# Shaping a nanobody against an archaeal nucleotidyltransferase domain

Our target is a nucleotidyltransferase domain-containing protein from unclassified Candidatus Hadarchaeia: MDGNWGTREMELIYGDKLVKEAVERIRKLDEKGKVQFITLYGSLVKSREGKLSDIDIAIYYDADARERFSFRVRAQGRLGGRFDIQIFQDLPTYVKKEIVSGGKVLFYKDYDFLFNVYLGTLREYSDFEKYLNTYYSYLEGVEIEEAR

Our starting binder is this nanobody: QVQLVESGGGLVQAGGSLRLSCAVSGRTSGIMLMGWFRQAPGKEREFVATIIWSSGETLYADSVKGRFTISRDTAKNMVFLQMNSLKIEDTALYYCAVLALLADDDSEFPRLKAYWGQGTQVTVSS

Structure prediction before any mutation:
Amino acid sequence: MDGNWGTREMELIYGDKLVKEAVERIRKLDEKGKVQFITLYGSLVKSREGKLSDIDIAIYYDADARERFSFRVRAQGRLGGRFDIQIFQDLPTYVKKEIVSGGKVLFYKDYDFLFNVYLGTLREYSDFEKYLNTYYSYLEGVEIEEAR
Amino acid sequence: QVQLVESGGGLVQAGGSLRLSCAVSGRTSGIMLMGWFRQAPGKEREFVATIIWSSGETLYADSVKGRFTISRDTAKNMVFLQMNSLKIEDTALYYCAVLALLADDDSEFPRLKAYWGQGTQVTVSS
């Protein structure tokens, strides 16, 4: 469960390896090619504390609600209990915003599709003008690299 | 990873025009949106205009519609703001901003990132 002193970098490397394997397994399950993108969010994205936690993965599966649920169940079963598999379309708006704003994109099939979903998610949250101001300010506060 | 340099600000009389430029360098392949924001003394930074990099689709704040035009030159990685019929209320420090999907140095997985320029001052006098 928890690591030793000095194991933080090893746990980060280990987490990256687990995440890559999970993505490959999800993509193998996707025989019909309906996965549009896969994201990592939650505590592992913020693994500053150096401990392993549940690995939160959200999948955008471009299908109806019944197929989305079936795929979620199959993916969860294949990956096991260290992973929490969710379908992006079925999440509450505040979770979608967390994913878009702070998550890592592990895989995408179509860049324009990903971009449009990301923008659409942010528009759902507030007025469009306010959303742009909030979004730029939020990213600046959380994930800013200095302009030089 | 991405650097922004604004230019074109200055002093102009009400009713006049200015054209702001923003040069983008570094990792430009992940750019999704570019935009202009402004901040007057004692006020919060506010949205002015944005352009979708790939399509050229634009959006404007109501306060500048019909007076300001955002445009881009994808070959030169530049974005512009043509400001006409300037008002005293347009006086502000104008920032160029980029929203891009880019990886951190220590990760192969990209995330959304915002980058800001240093700003260029626009002062409108009566």

The site is largely helical and rich in aromatic residues, including target Y111, F115, Y118, F128, Y135 and Y136. Beside them runs a strand, K104 to L106, whose backbone hydrogen-bonds to the nanobody's CDR3.

Every structure and binding effect here is computed, not measured. Numbering runs sequentially along each chain, without an antibody scheme. Each variant is made from the best design so far, the incumbent.

## 1. M34F, L99W and S107V

We begin with binder L99, which rests on target Y135 and Y136, and with M34 and S107, which graze target Y136 and K104 respectively. Predicted affinity is much lower. The variant cannot be placed reliably on the target, so contacts offer no explanation.

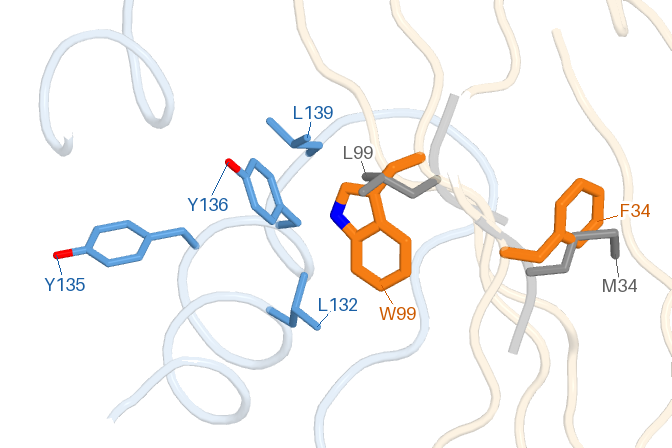
L99W and M34F near target Y135 and Y136, with old side chains gray, new ones orange and target residues blue. Dashes in these pictures mark polar contacts in a single prediction; a bond that most other predictions lack is treated as absent in the text.

## 2. M34Y and F109Y

Binder M34 skims target Y136, while F109 in CDR3 lies against target V19, K20, K104 and L106. Tyrosine at both positions gives a poorer predicted binder. Its placement is again uncertain, and we cannot tell which mutation is responsible.

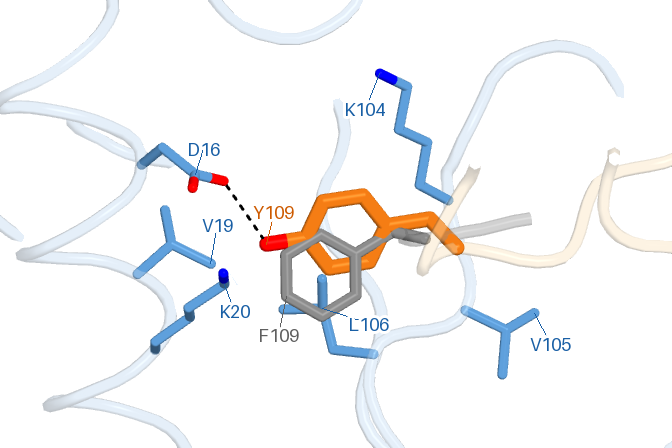
F109Y beside target V19, K20, K104 and L106.

## 3. L99F, S107A and F109I

These mutations all fall in CDR3: L99 meets target Y135 and Y136, while S107 and F109 face the strand around target K104. Predicted affinity is far lower, with no dependable complex to interpret. The starting design remains the incumbent.

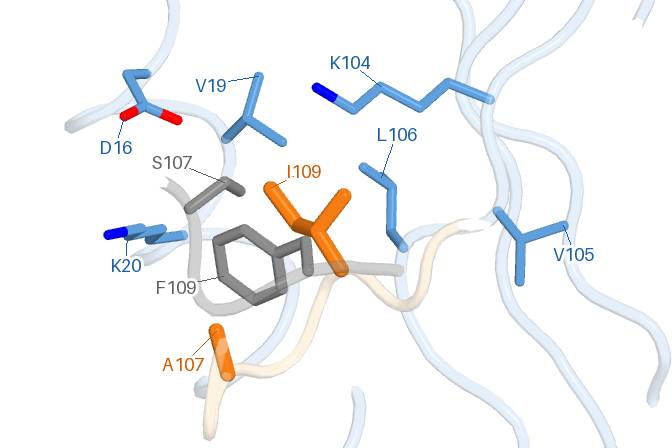
F109I and S107A near target K20, K104 and L106.

## 4. S54R and P110L

S54 in CDR2 just reaches target D112, and P110 in CDR3 makes a backbone hydrogen bond with target V105. The variant is a better predicted binder, and both mutations carry forward.

R54 forms a salt bridge with target D112 and leans on F115. L110 keeps the backbone bond and adds packing against target V105, Y108 and Y111. Nearby, binder L101 replaces G30 in hydrogen-bonding to target Y111. Charge pairing and hydrophobic burial could both contribute.

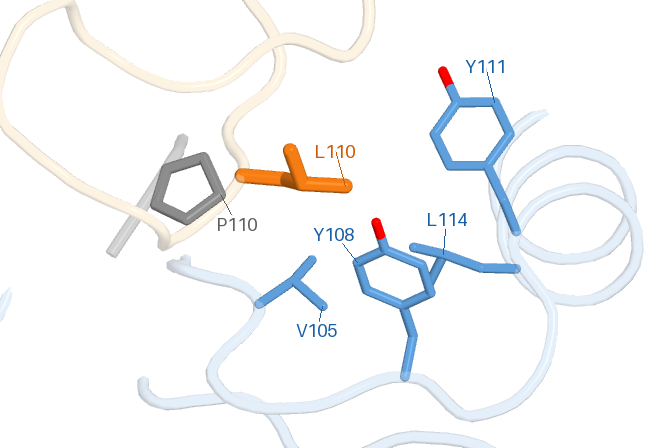
P110L among target V105, Y108 and Y111.

## 5. L112F

Binder L112 nestles among target V100, Y118 and L122. With phenylalanine here, predicted affinity is much lower. The ring meets target Y118 and L139, the nanobody shifts, and binder L101 loses its hydrogen bond. The pocket probably cannot take a broad, rigid ring without displacing the rest of the interface.

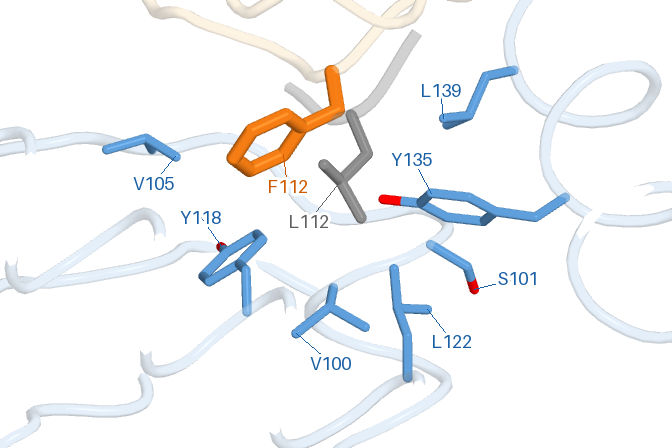
L112F with target V100, Y118, L122 and L139.

## 6. R54Y and L59I

In CDR2, R54 pairs with target D112 and touches F115, while L59 sits on target F128. This is a poorer predicted binder than the incumbent. Both new residues keep their aromatic partners, but the salt bridge disappears, as does binder L101's hydrogen bond. The lost charge is a plausible cause, though it is not isolated here.

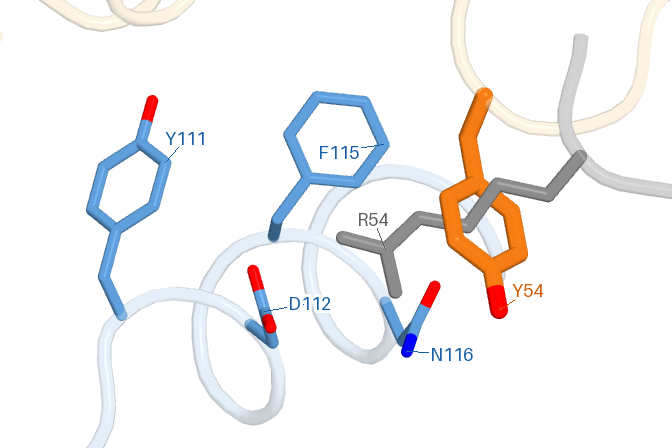
R54Y near target D112 and F115.

## 7. L33I, L99N and R111L

Binder L33 contacts target F128, L99 grazes target L122, and R111 lies along target K104. Predicted affinity comes out lower. I33 now meets target L119, N99 meets target Y135, and L111 only brushes target G103. Lost packing or a polar amide in hydrophobic surroundings might account for the drop.

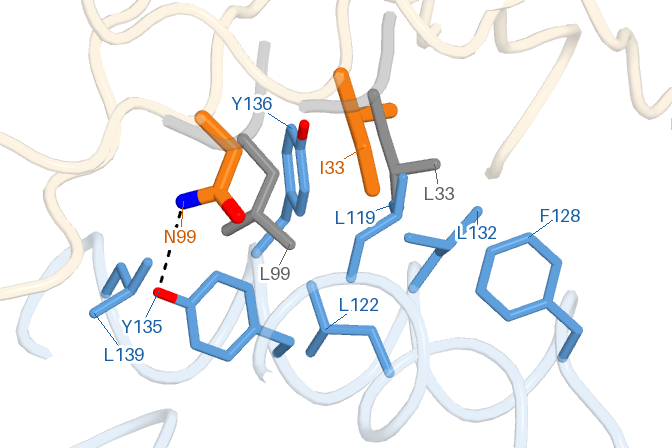
L33I and L99N with target L119, F128 and Y135.

## 8. R54W

Now the binder arginine facing target D112 and F115 changes alone. The result is a poorer predicted binder. Tryptophan spreads over target F115, N116 and L119 but cannot form the salt bridge, and binder L112 loses target L122. Broader packing apparently fails to repay the missing charge pair.

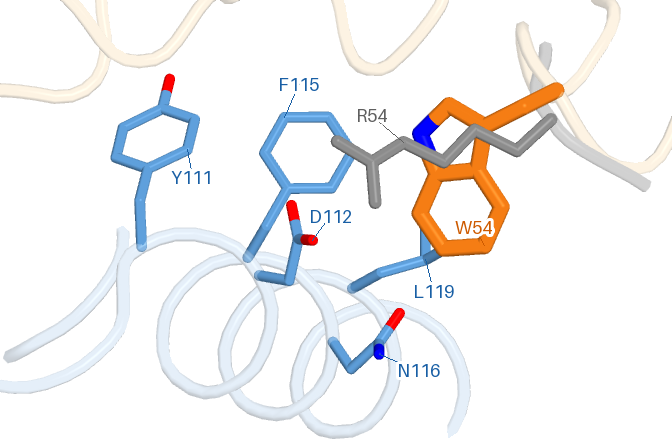
R54W beside target D112, F115, N116 and L119.

## 9. L33F

Consider L33 in CDR1, which leans on target F128. Phenylalanine gives higher predicted affinity, and this variant becomes the incumbent. The ring keeps that contact and also reaches target L119 and L122, probably filling hydrophobic space that leucine leaves open.

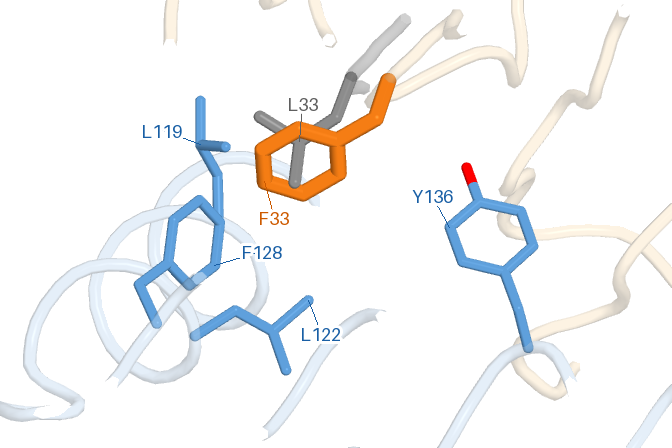
L33F among target L119, L122 and F128.

## 10. G30T

G30 in CDR1 makes only glancing contact with target Y111 and F115. Threonine makes this a much poorer predicted binder. T30 packs against target Y111 and hydrogen-bonds to it through the backbone, but binder L101 loses its own bond to that tyrosine and L110 loses its packing there. The new contacts may displace more valuable ones.

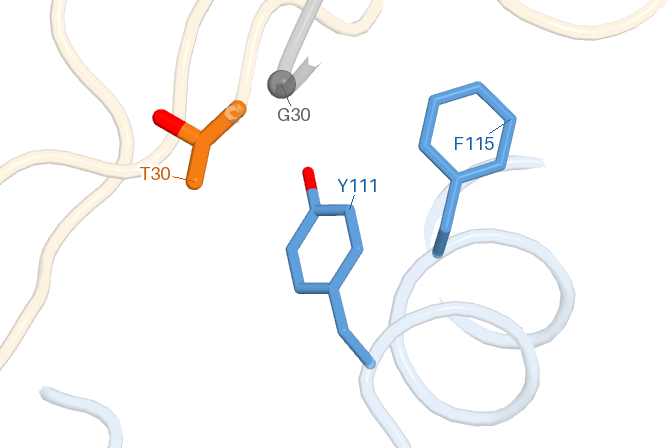
G30T near target Y111 and F115.

## 11. I31P and L59F

Binder I31 brushes target F115, and L59 rests against target F128 and E129. Predicted affinity is far lower for this pair. P31 remains at the fringe, and F59 keeps only target F128. Binder L101's hydrogen bond and binder E108's salt bridge to target K20 both go. Proline may distort CDR1, but we cannot separate its effect.

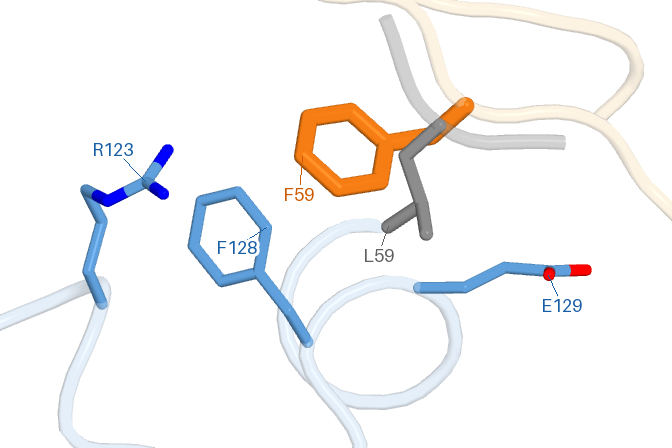
L59F beside target F128 and E129.

## 12. L101V

L101 in CDR3 fits against target Y111, L114 and Y118, with its backbone bonded to the first of these. Shortening it to valine yields a much poorer predicted binder. V101 scarcely reaches the tyrosines, the hydrogen bond is gone, and packing loosens elsewhere. Leucine's reach seems important for seating the loop.

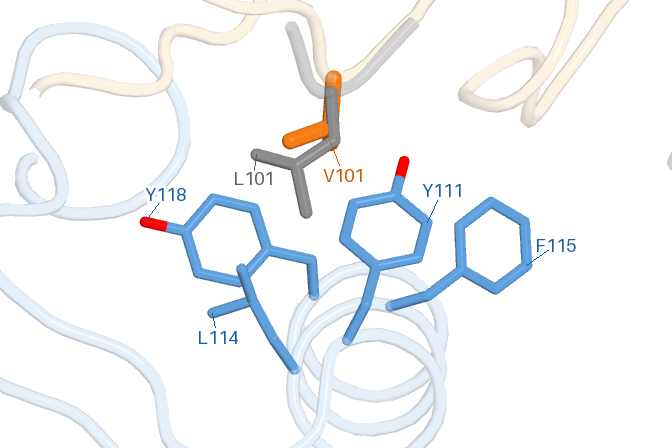
L101V among target Y111, L114 and Y118.

## 13. R54H and V98I

Binder R54 holds the salt bridge to target D112, while V98 hardly touches target Y136. Predicted affinity ends up much lower. H54 retains only target F115, and I98 finds no consistent partner. Histidine, shorter and mostly neutral, is probably a weak substitute for arginine, although V98I may add to the loss.

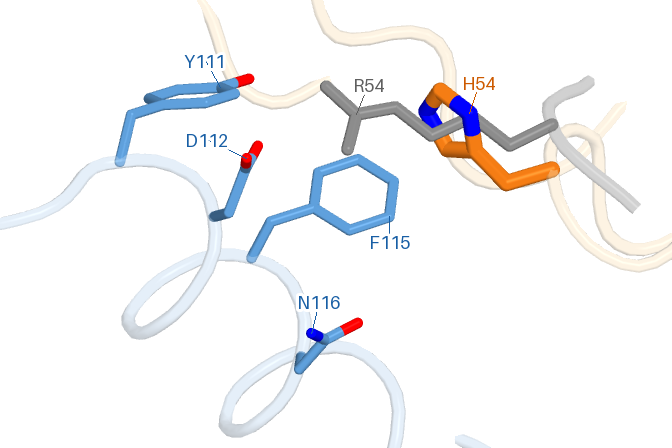
R54H near target D112 and F115.

## 14. L59Y

We return to binder L59, against target F128 and E129. Predicted affinity is essentially unchanged, so the incumbent stays. Tyrosine keeps target F128, while binder F47's hydrogen bond to target N133 and binder E108's salt bridge drop out. A ring seems tolerable here, which casts more suspicion on I31P in variant 11.

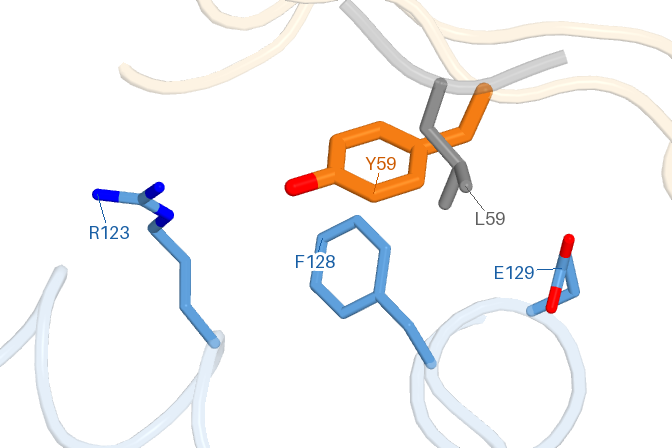
L59Y beside target F128 and E129.

## 15. F109L

Binder F109 covers target K20 and the strand from K104 to L106. Leucine leaves predicted affinity about the same and is not adopted. It holds target K104 and L106, although binder E108's salt bridge is lost again. A smaller hydrophobic side chain appears sufficient along this strand.

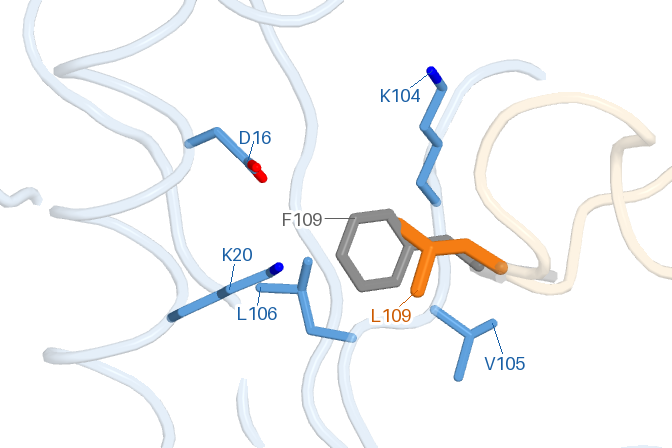
F109L with target K20, K104 and L106.

## 16. G30T, L59I and A114R

Binder G30 skims target Y111 and F115, L59 meets target F128 and E129, and A114 in CDR3 sits on target Y136 and L139. Predicted affinity is higher, and all three mutations are kept.

R114 preserves alanine's packing and hydrogen-bonds to the backbone of target Y136 and L139, as a long side chain rich in donors can. Binder Y115 gains contact with target E146, and I59 keeps target F128. Unlike in variant 10, T30 stays peripheral and binder L101 keeps its hydrogen bond. Arginine is a plausible source of the gain, but no variant tests it alone.

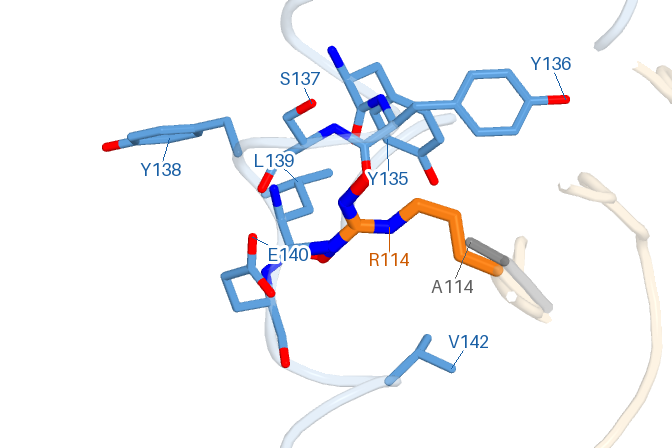
A114R near target Y136, L139 and E140.

## The resulting design

Variant 16 is the best overall and a far better predicted binder than the start. It carries G30T, L33F, S54R, L59I, P110L and A114R.

Its sequence is: QVQLVESGGGLVQAGGSLRLSCAVSGRTSTIMFMGWFRQAPGKEREFVATIIWRSGETIYADSVKGRFTISRDTAKNMVFLQMNSLKIEDTALYYCAVLALLADDDSEFLRLKRYWGQGTQVTVSS

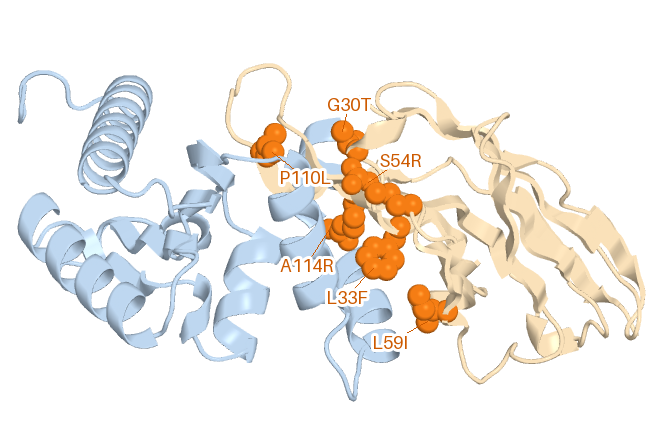
The whole final complex, with the target pale blue, the binder pale orange and side chains that differ from the start as orange spheres.

## What this target wants

The predictions favor a hydrophobic core fitted by shape. In CDR3, that means leucine at 101 against target Y111, L114 and Y118, and leucine at 112 against target V100, Y118 and L122. Binder L110 adds packing while bonding to the target's strand, and position 109 accepts phenylalanine or leucine. In CDR1, phenylalanine at 33 spans target L119 and F128.

Around this core, the favored design has arginine at binder position 54, paired with target D112. It also has arginine at 114, reaching the target's backbone, though that residue's individual contribution is less certain.

The predictions argue against shortening binder L101, putting a ring at 112, or trading the charge at 54 for an aromatic side chain. They also suggest judging a new contact by what it displaces: threonine at 30 is costly alone, yet appears in the best design, where CDR3 keeps its hold on target Y111.